# Nanobody mutants against a KTSC domain-containing protein

The target is a KTSC domain-containing protein from Ruminococcus sp. AM42-11.

Target sequence: MKKVYIKFLFITKKVECYKINKRIKDVFNSAVYDQNRRISMAMMEGKKHTTFIFANDEYYFNPWNTYKKQYRQILFDMGMKYYKRYKIDGDKISWD

Starting nanobody, numbered sequentially like the target: QVQLQESGGGLVQAGGSLRLSCAASAASFSSYVMGWYRQAPGKERAAAAAAAGPPYGKAADSVKGRFTISRDNAKNTVYLQMNSLKPEDTAVYYCAAVRISIAGTLYWGQGTQVTVSS

Here is the predicted structure of the unmutated complex.
């Protein structure tokens, strides 16, 4: 009984960790799509820079984005690594 | 990959209007930002309008106030409405596409000639 109960609690915690990691991945993938769209729009218009949304407070504090603000630091860190080939200065991402 | 075919170019008098069309063959048109470029004789190719990104299927804002880009996702088609045309608008107009990605590659159509007579 006690051994089975401990195993059940471990499985439950593992499922909860999986759900949190999946949510972060889903939010990050959506943010990557948004960032790539901004870069693509700016490139099509002949611009050399756009907003780096992972460092932009308005992106995190939009009332339609219920999960982004609680993951702000991890999303920022993931974004900095993902876009390391670009020049990033504050909330500005540049290419050339 | 995407293939682009422009149509609707021609000769028009100054002050007139033209509507260019660009048919795109792509597995996922919604994965592309669309635009129009133009190249006048002796000039570099340059953007002729604002970009038309998904999810918009109707209209985008004009960059120059006279040209308006729009897209119809159901028809895999992007349009350039050109109003109040001037002789300096004479150029080859190119449809352009970029896949939404970290390292976007621009794809070009063959171009359509627009000639504005004074």
């Amino acid at each position: 009984m006690k051994k089975v109960y401990i195993k059940f609690l471990f499985i439950t915690k593992k499922v909860e960790c999986y759900k949190i990691n999946k949510r972060i991945k889903d939010v990050f993938n959506s943010a990557v799509y948004d960032q790539n769209r901004r870069i693509s729009m700016a490139m099509m218009e002949g611009k050399k820079h756009t907003t780096f949304i992972f460092a932009n407070d308005e992106y995190y504090f939009n009332p339609w984005n219920t999960y982004k603000k609680q993951y702000r630091q991890i999303l920022f860190d993931m974004g900095m690594k993902y876009y390391k080939r670009y020049k990033i200065d504050g909330d500005k991402i540049s290419w050339d | 990959q995407v293939q682009l075919q422009e149509s609707g170019g021609g000769l028009v008098q100054a002050g007139g209007s033209l509507r260019l069309s660009c048919a795109a063959s792509a597995a996922s048109f919604s994965s592309y930002v669309m635009g129009w470029y133009r190249q006048a004789p002796g000039k570099e190719r340059a953007a002729a309008a604002a970009a038309a990104g998904p999810p918009y299927g109707k209209a985008a804002d004009s960059v120059k106030g006279r040209f308006t880009i729009s897209r119809d996702n159901a028809k895999n088609t992007v349009y350039l409405q050109m109003n109040s045309l001037k002789p300096e608008d004479t150029a080859v107009y190119y449809c352009a596409a970029v896949r939404i990605s970290i390292a976007g590659t621009l794809y070009w159509g063959q171009g359509t000639q627009v000639t504005v007579s004074s």

All structures and binding effects here come from computation rather than measurement.

## S101W/L106V

The predicted interaction of the S101W/L106V mutant is far weaker than that of the starting design, the current lead. In the binder's CDR3, Ser101 grazes target Asn36 and Ser40, while Leu106 rests against target Met44. The mutant has no reliably modelled position on the target. Tryptophan may crowd the helix, or the shorter valine may fall short of Met44.

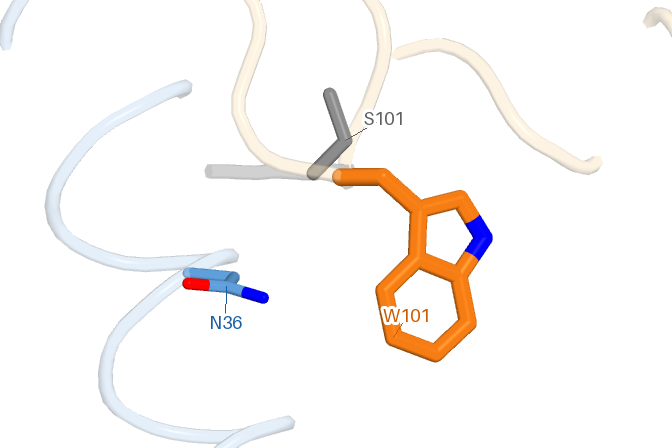
S101W is shown near target Asn36, with the old side chain gray, the new one orange and target residues blue. Throughout, dashed lines are the polar contacts of just the one model drawn; the description keeps to bonds found in a majority of the models.

## P54E/S101H

The computed verdict on P54E/S101H is greatly reduced binding. In the current lead, the backbone of CDR2 Pro54 hydrogen-bonds to target Arg37. Glutamate might be expected to suit that arginine, but no dependable complex emerges. Histidine again enlarges binder position 101, a possible cause that cannot be separated from the other swap.

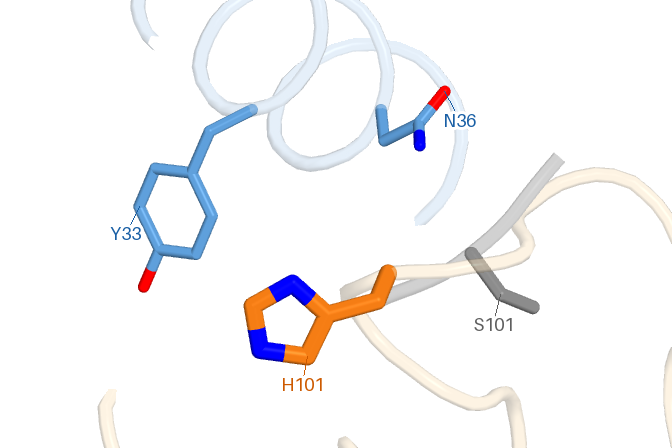
S101H is shown with target Tyr33 and Asn36.

## G35A/I102P

G35A/I102P is predicted to lower affinity sharply. Binder Gly35, in CDR1, lies at the edge of target Met44. CDR3 Ile102 contacts target Tyr82, Tyr83 and Arg85, and its backbone hydrogen-bonds to Tyr86. The mutant's placement is uncertain. Alanine adds a methyl group where space may be scarce, while proline restricts the loop and removes a backbone NH.

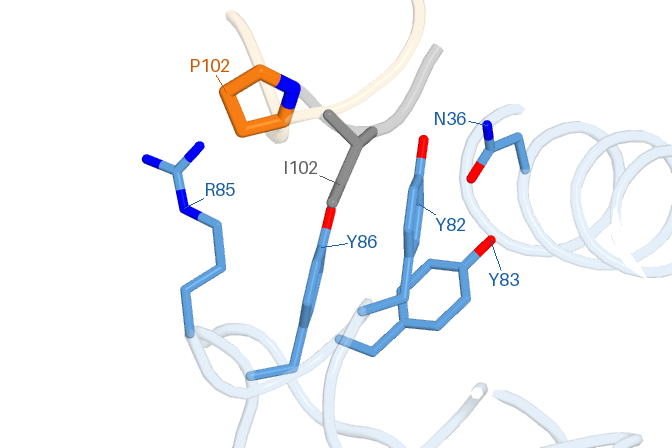
I102P is shown with target Asn36, Tyr82, Tyr83, Arg85 and Tyr86.

## P54I/R99K

For P54I/R99K, the computed change in binding is negligible. Binder Ile54 loses the backbone hydrogen bond to target Arg37 and makes no lasting contact. In CDR3, Lys99 gains a backbone hydrogen bond to target Ser40, which Arg99 only brushes. Binder Lys58 also approaches the like charge of target Lys47. Gains and losses may cancel, and the current lead stays.

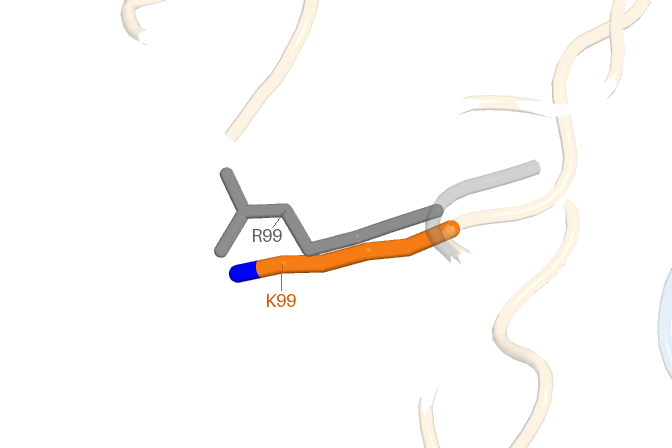
R99K is shown, with no target residue close enough to draw.

## S101Y/A103L

As a variant of the current lead, S101Y/A103L is a weaker predicted binder. Both swaps enlarge small CDR3 residues that touch the target lightly, Ser101 at Asn36 and Ser40, and Ala103 at Arg85. The new contacts cannot be assigned reliably, but the loop may lack room for an aromatic ring, a leucine or both.

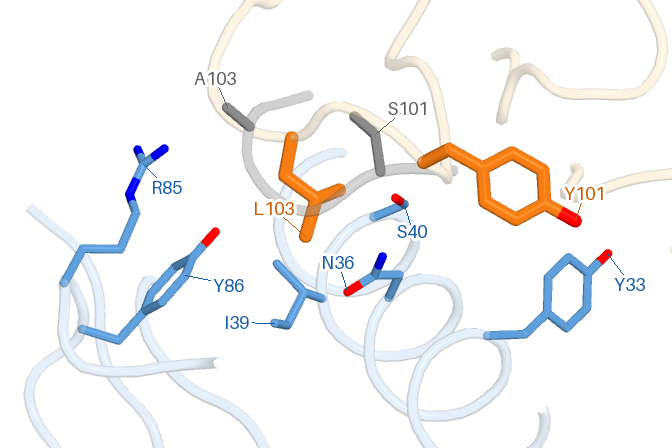
A103L and S101Y are shown with target Tyr33, Asn36, Ile39, Ser40, Arg85 and Tyr86.

## V33L/I102Q

The modelled interaction of V33L/I102Q loses much strength against the current lead. Binder Val33, in CDR1, nestles against target Ser40, Met41 and Met44, where a longer leucine may fit poorly. Glutamine puts a polar amide in place of binder Ile102, beside target Tyr82 and Tyr83. No trustworthy arrangement is found, and either swap could be responsible.

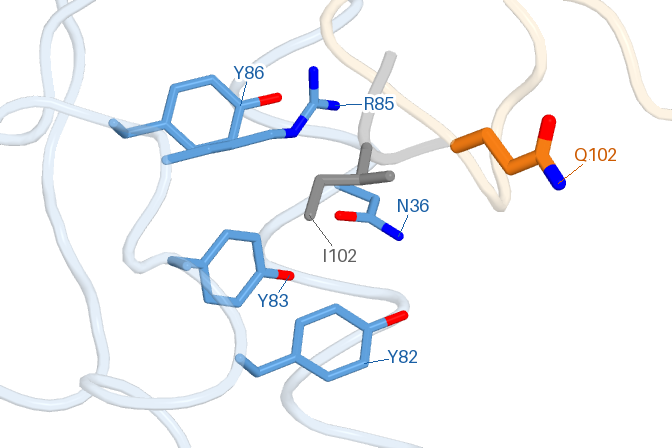
I102Q is shown with target Asn36, Tyr82, Tyr83, Arg85 and Tyr86.

## M34L/V98Q

The predicted verdict on M34L/V98Q is much poorer binding. CDR1 Met34 only skims target Met44, whereas CDR3 Val98 sits against both Ser40 and Met44. The mutant does not settle convincingly on the target. Burying a polar glutamine against methionine is plausibly costly, although Leu34 could also disturb the nanobody's core.

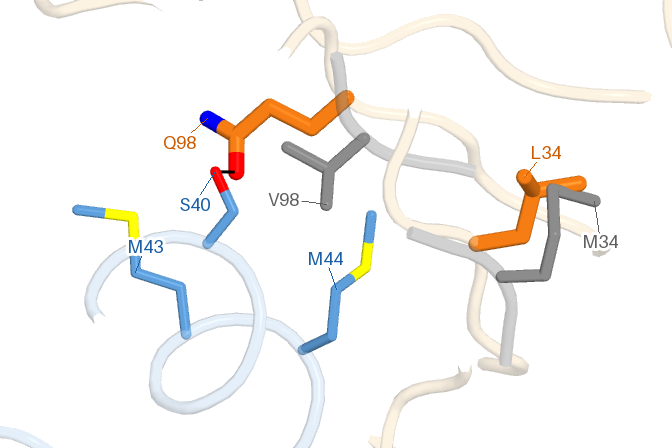
V98Q and M34L are shown with target Ser40, Met43 and Met44.

## R99G/L106V

R99G/L106V is a strongly affinity-reducing change in the model, and leaves the binding geometry unresolved. Binder Arg99 has little contact with target Ser40 to lose, but glycine may loosen CDR3. Valine shortens binder Leu106 where it meets target Met44. L106V also appears in the much weaker S101W/L106V, which makes it suspect without isolating it.

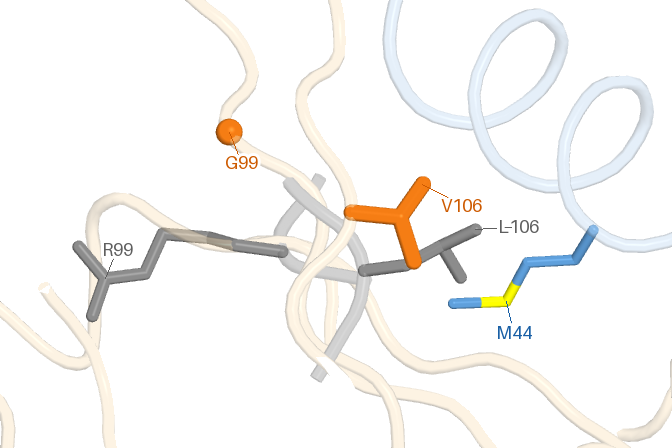
L106V and R99G are shown with target Met44.

## S30R/S101R

With S30R/S101R, computed binding falls steeply. CDR1 Ser30 lies at the fringe of target Tyr33, and CDR3 Ser101 beside target Asn36 and Ser40. The mutant yields no credible complex. Long, positive side chains may be unwelcome near a helix that carries Arg37, and every enlargement of binder position 101 so far accompanies a predicted loss.

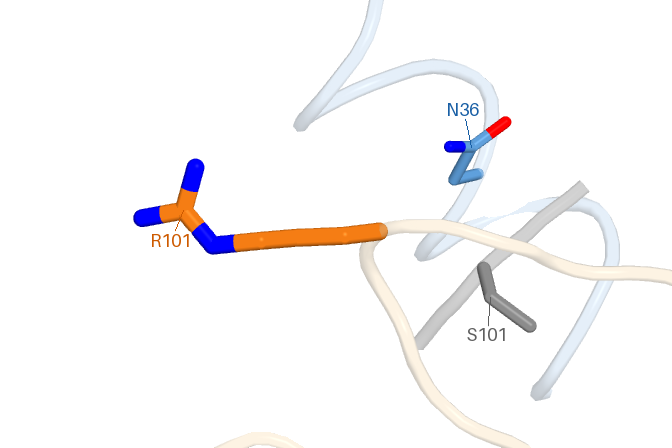
S101R is shown with target Asn36.

## G35T/R99L

G35T/R99L is expected to bind far more weakly than the current lead. Threonine adds a branched side chain at binder Gly35, next to target Met44, while leucine removes the charge of binder Arg99 near target Ser40. With no firm placement to inspect, crowding of Met44 is only an inference, though it also fits G35A.

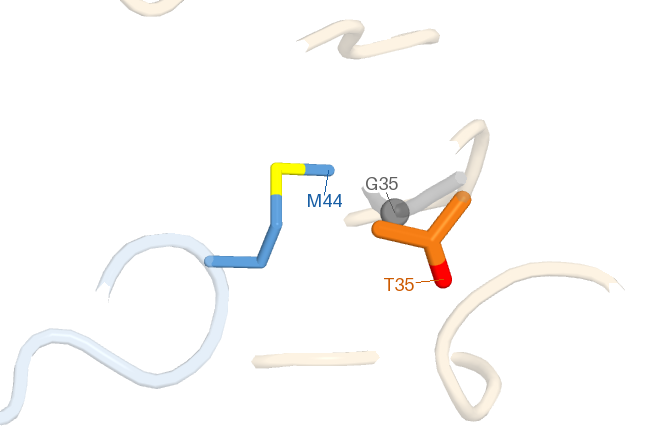
G35T is shown with target Met44.

## V33T/I100T

The computed interaction of V33T/I100T is much weaker than the current lead's. Binder Val33 covers target Ser40, Met41 and Met44, and CDR3 Ile100 lies against target Tyr33, Asn36 and Arg37. Threonine keeps their branching but introduces a hydroxyl at each site. The mutant's position is undetermined, and the loss of nonpolar surface is a likely cause.

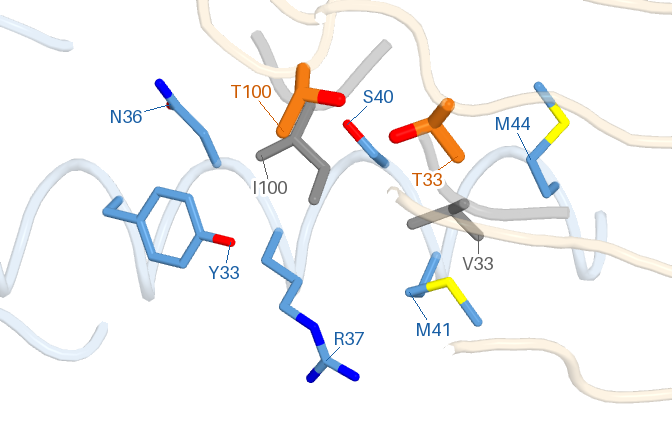
I100T and V33T are shown with target Tyr33, Asn36, Arg37, Ser40, Met41 and Met44.

## G35D/R99K

The modelled verdict on G35D/R99K is severely reduced binding, with no dependable complex. Binder Lys99, replacing the arginine near target Ser40, is tolerated in P54I/R99K, so suspicion falls mainly on Asp35. It puts bulk and negative charge where the binder's glycine borders target Met44, not far from Glu45.

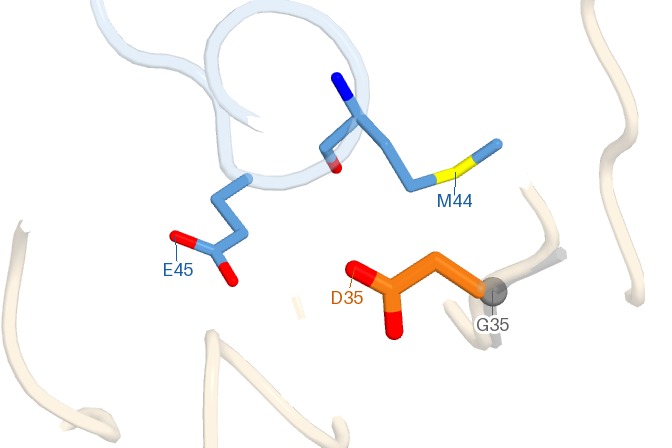
G35D, with the mutant laid onto the earlier design's pose, is shown with target Met44 and Glu45.

## G53D/A103P

G53D/A103P is predicted to enhance affinity and becomes the current lead. Binder Pro103 trades alanine's faint contact with target Arg85 for close contact with Asn36, Ile39 and Met43. Its compact ring may hold CDR3 against the helix in a way leucine does not. In CDR2, Gly53 grazes target Arg37 and Met41, and Asp53 grazes Tyr33 and Arg37, bringing a complementary charge near the arginine.

The interface also shifts. The backbones of binder Ile100 and Ser101 gain hydrogen bonds to target Asn36, and framework Tyr37 gains one to the backbone of target Gly46. Binder Ile102 lets go of target Tyr82, Tyr83 and Tyr86. Neither swap can be credited alone.

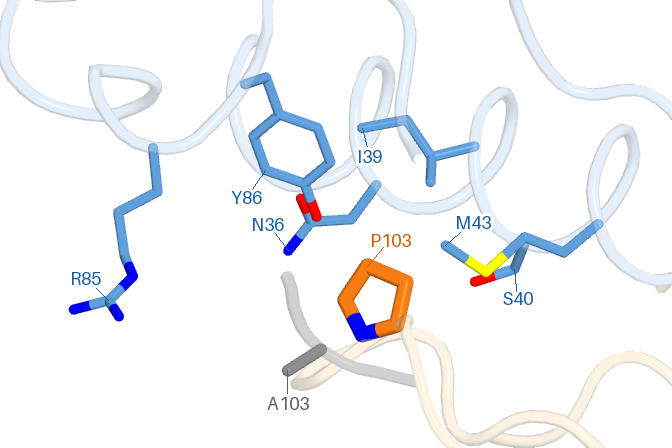
A103P is shown with target Asn36, Ile39, Ser40, Met43, Arg85 and Tyr86.

## R99D/I102S

With R99D/I102S, computed binding increases, and both swaps are carried forward. Binder Asp99 brushes target Ser40 as arginine does. Ile102 has no persistent target contact in the preceding lead, and neither does Ser102, which may be why this position can now change. Binder Val98 loses its contact with target Met44, and Ser101 its hydrogen bond to Asn36. The contacts do not explain the gain, though a more negative binder may suit this lysine- and arginine-rich target.

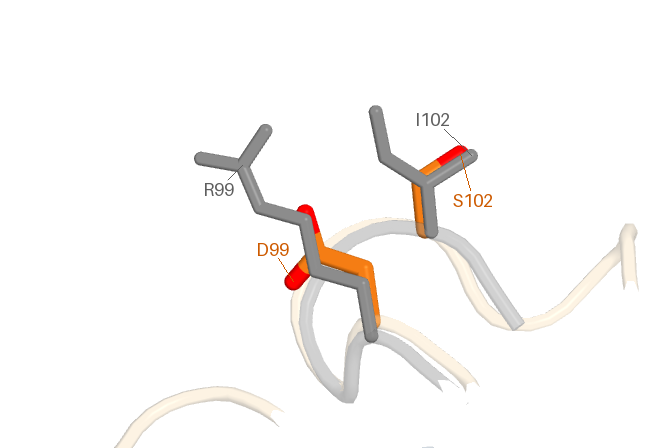
R99D and I102S are shown, with no target residue close enough to draw.

## P55D/Y56H

As a variant of the current lead, P55D/Y56H is a stronger predicted binder and takes its place. In CDR2, neither Pro55 nor Asp55 holds a contact with the target. Binder Tyr56 skims target Arg37, and His56 skims both Arg37 and Met41. These small differences hardly account for the result, and added negative charge or a reshaped loop may contribute.

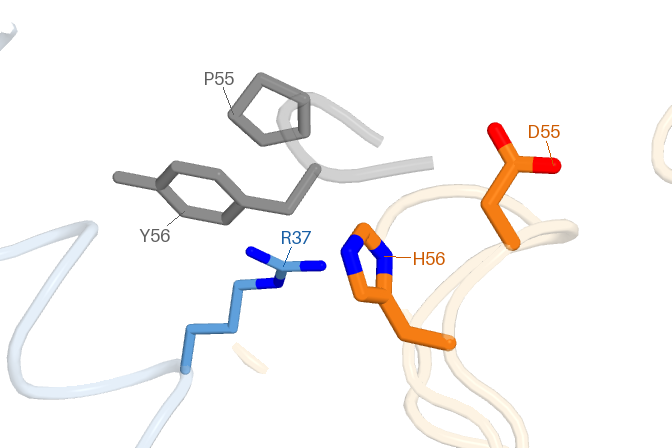
Y56H and P55D, with the old binder laid onto the new pose, are shown with target Arg37.

## S28N/V98I

The predicted interaction of S28N/V98I keeps roughly the strength of the current lead, and neither swap is retained. CDR1 position 28 stays clear of the target as serine or asparagine. Binder Ile98 keeps valine's contacts with target Ser40 and Met43 and reaches Met44, but binder Pro103 and Leu106 both lose contact with Met43. The extra carbon appears to redistribute contact with little net benefit.

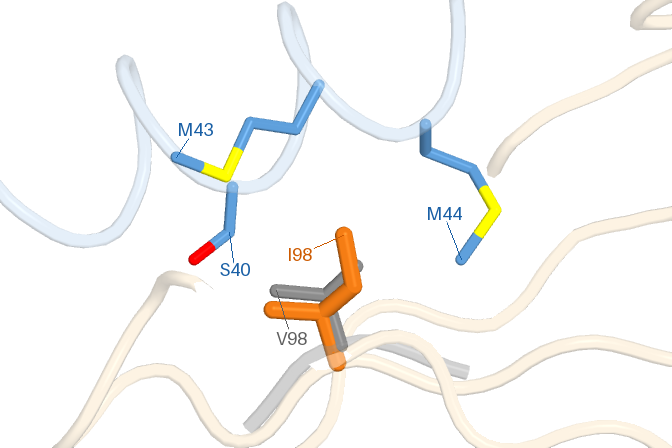
V98I is shown with target Ser40, Met43 and Met44.

## The final design

The best design combines G53D/P55D/Y56H/R99D/I102S/A103P. It is predicted to bind far better than the starting nanobody, with moderate confidence in the modelled interface.

Final sequence: QVQLQESGGGLVQAGGSLRLSCAASAASFSSYVMGWYRQAPGKERAAAAAAADPDHGKAADSVKGRFTISRDNAKNTVYLQMNSLKPEDTAVYYCAAVDISSPGTLYWGQGTQVTVSS

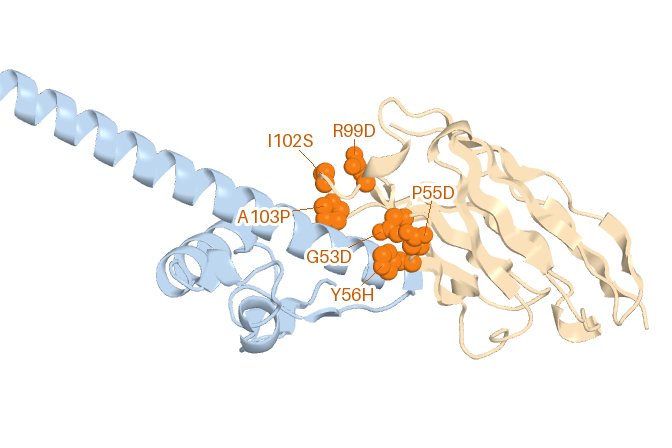
The whole final complex is shown with the target pale blue, the binder pale orange and side chains that differ from the start as orange spheres.

## What the target wants from a binder

The predictions favor compact nonpolar side chains along the target helix from Tyr33 to Glu45. Binder Val33, Tyr37, Ala50 and Ala96 surround target Met44, with Val33 and Ala50 also covering Met41. Binder Val98, Pro103 and Leu106 meet target Met43, while Ile100 lies against Tyr33, Asn36 and Arg37. The starting contacts with target Tyr82, Tyr83 and Tyr86 appear dispensable once CDR3 shifts toward the helix.

Polar contacts border this patch. Binder Tyr37 hydrogen-bonds to the backbone of target Met43, Met44 and Gly46, and the Ile100 backbone to target Asn36. In the final model, binder Asp53 forms a salt bridge with target Arg37, and binder Lys58 forms one with Glu45 despite the nearby target Lys47. Each predicted improvement includes a new aspartate, at binder position 53, 55 or 99, although always with a second swap.

The predictions disfavor a side chain at binder position 35, bulk at 101, polar replacements at 33, 98 and 100, leucine at 33 or 103, and shortening of Leu106. These cautions all rest on paired swaps in the starting design, so each is an inference about the individual position.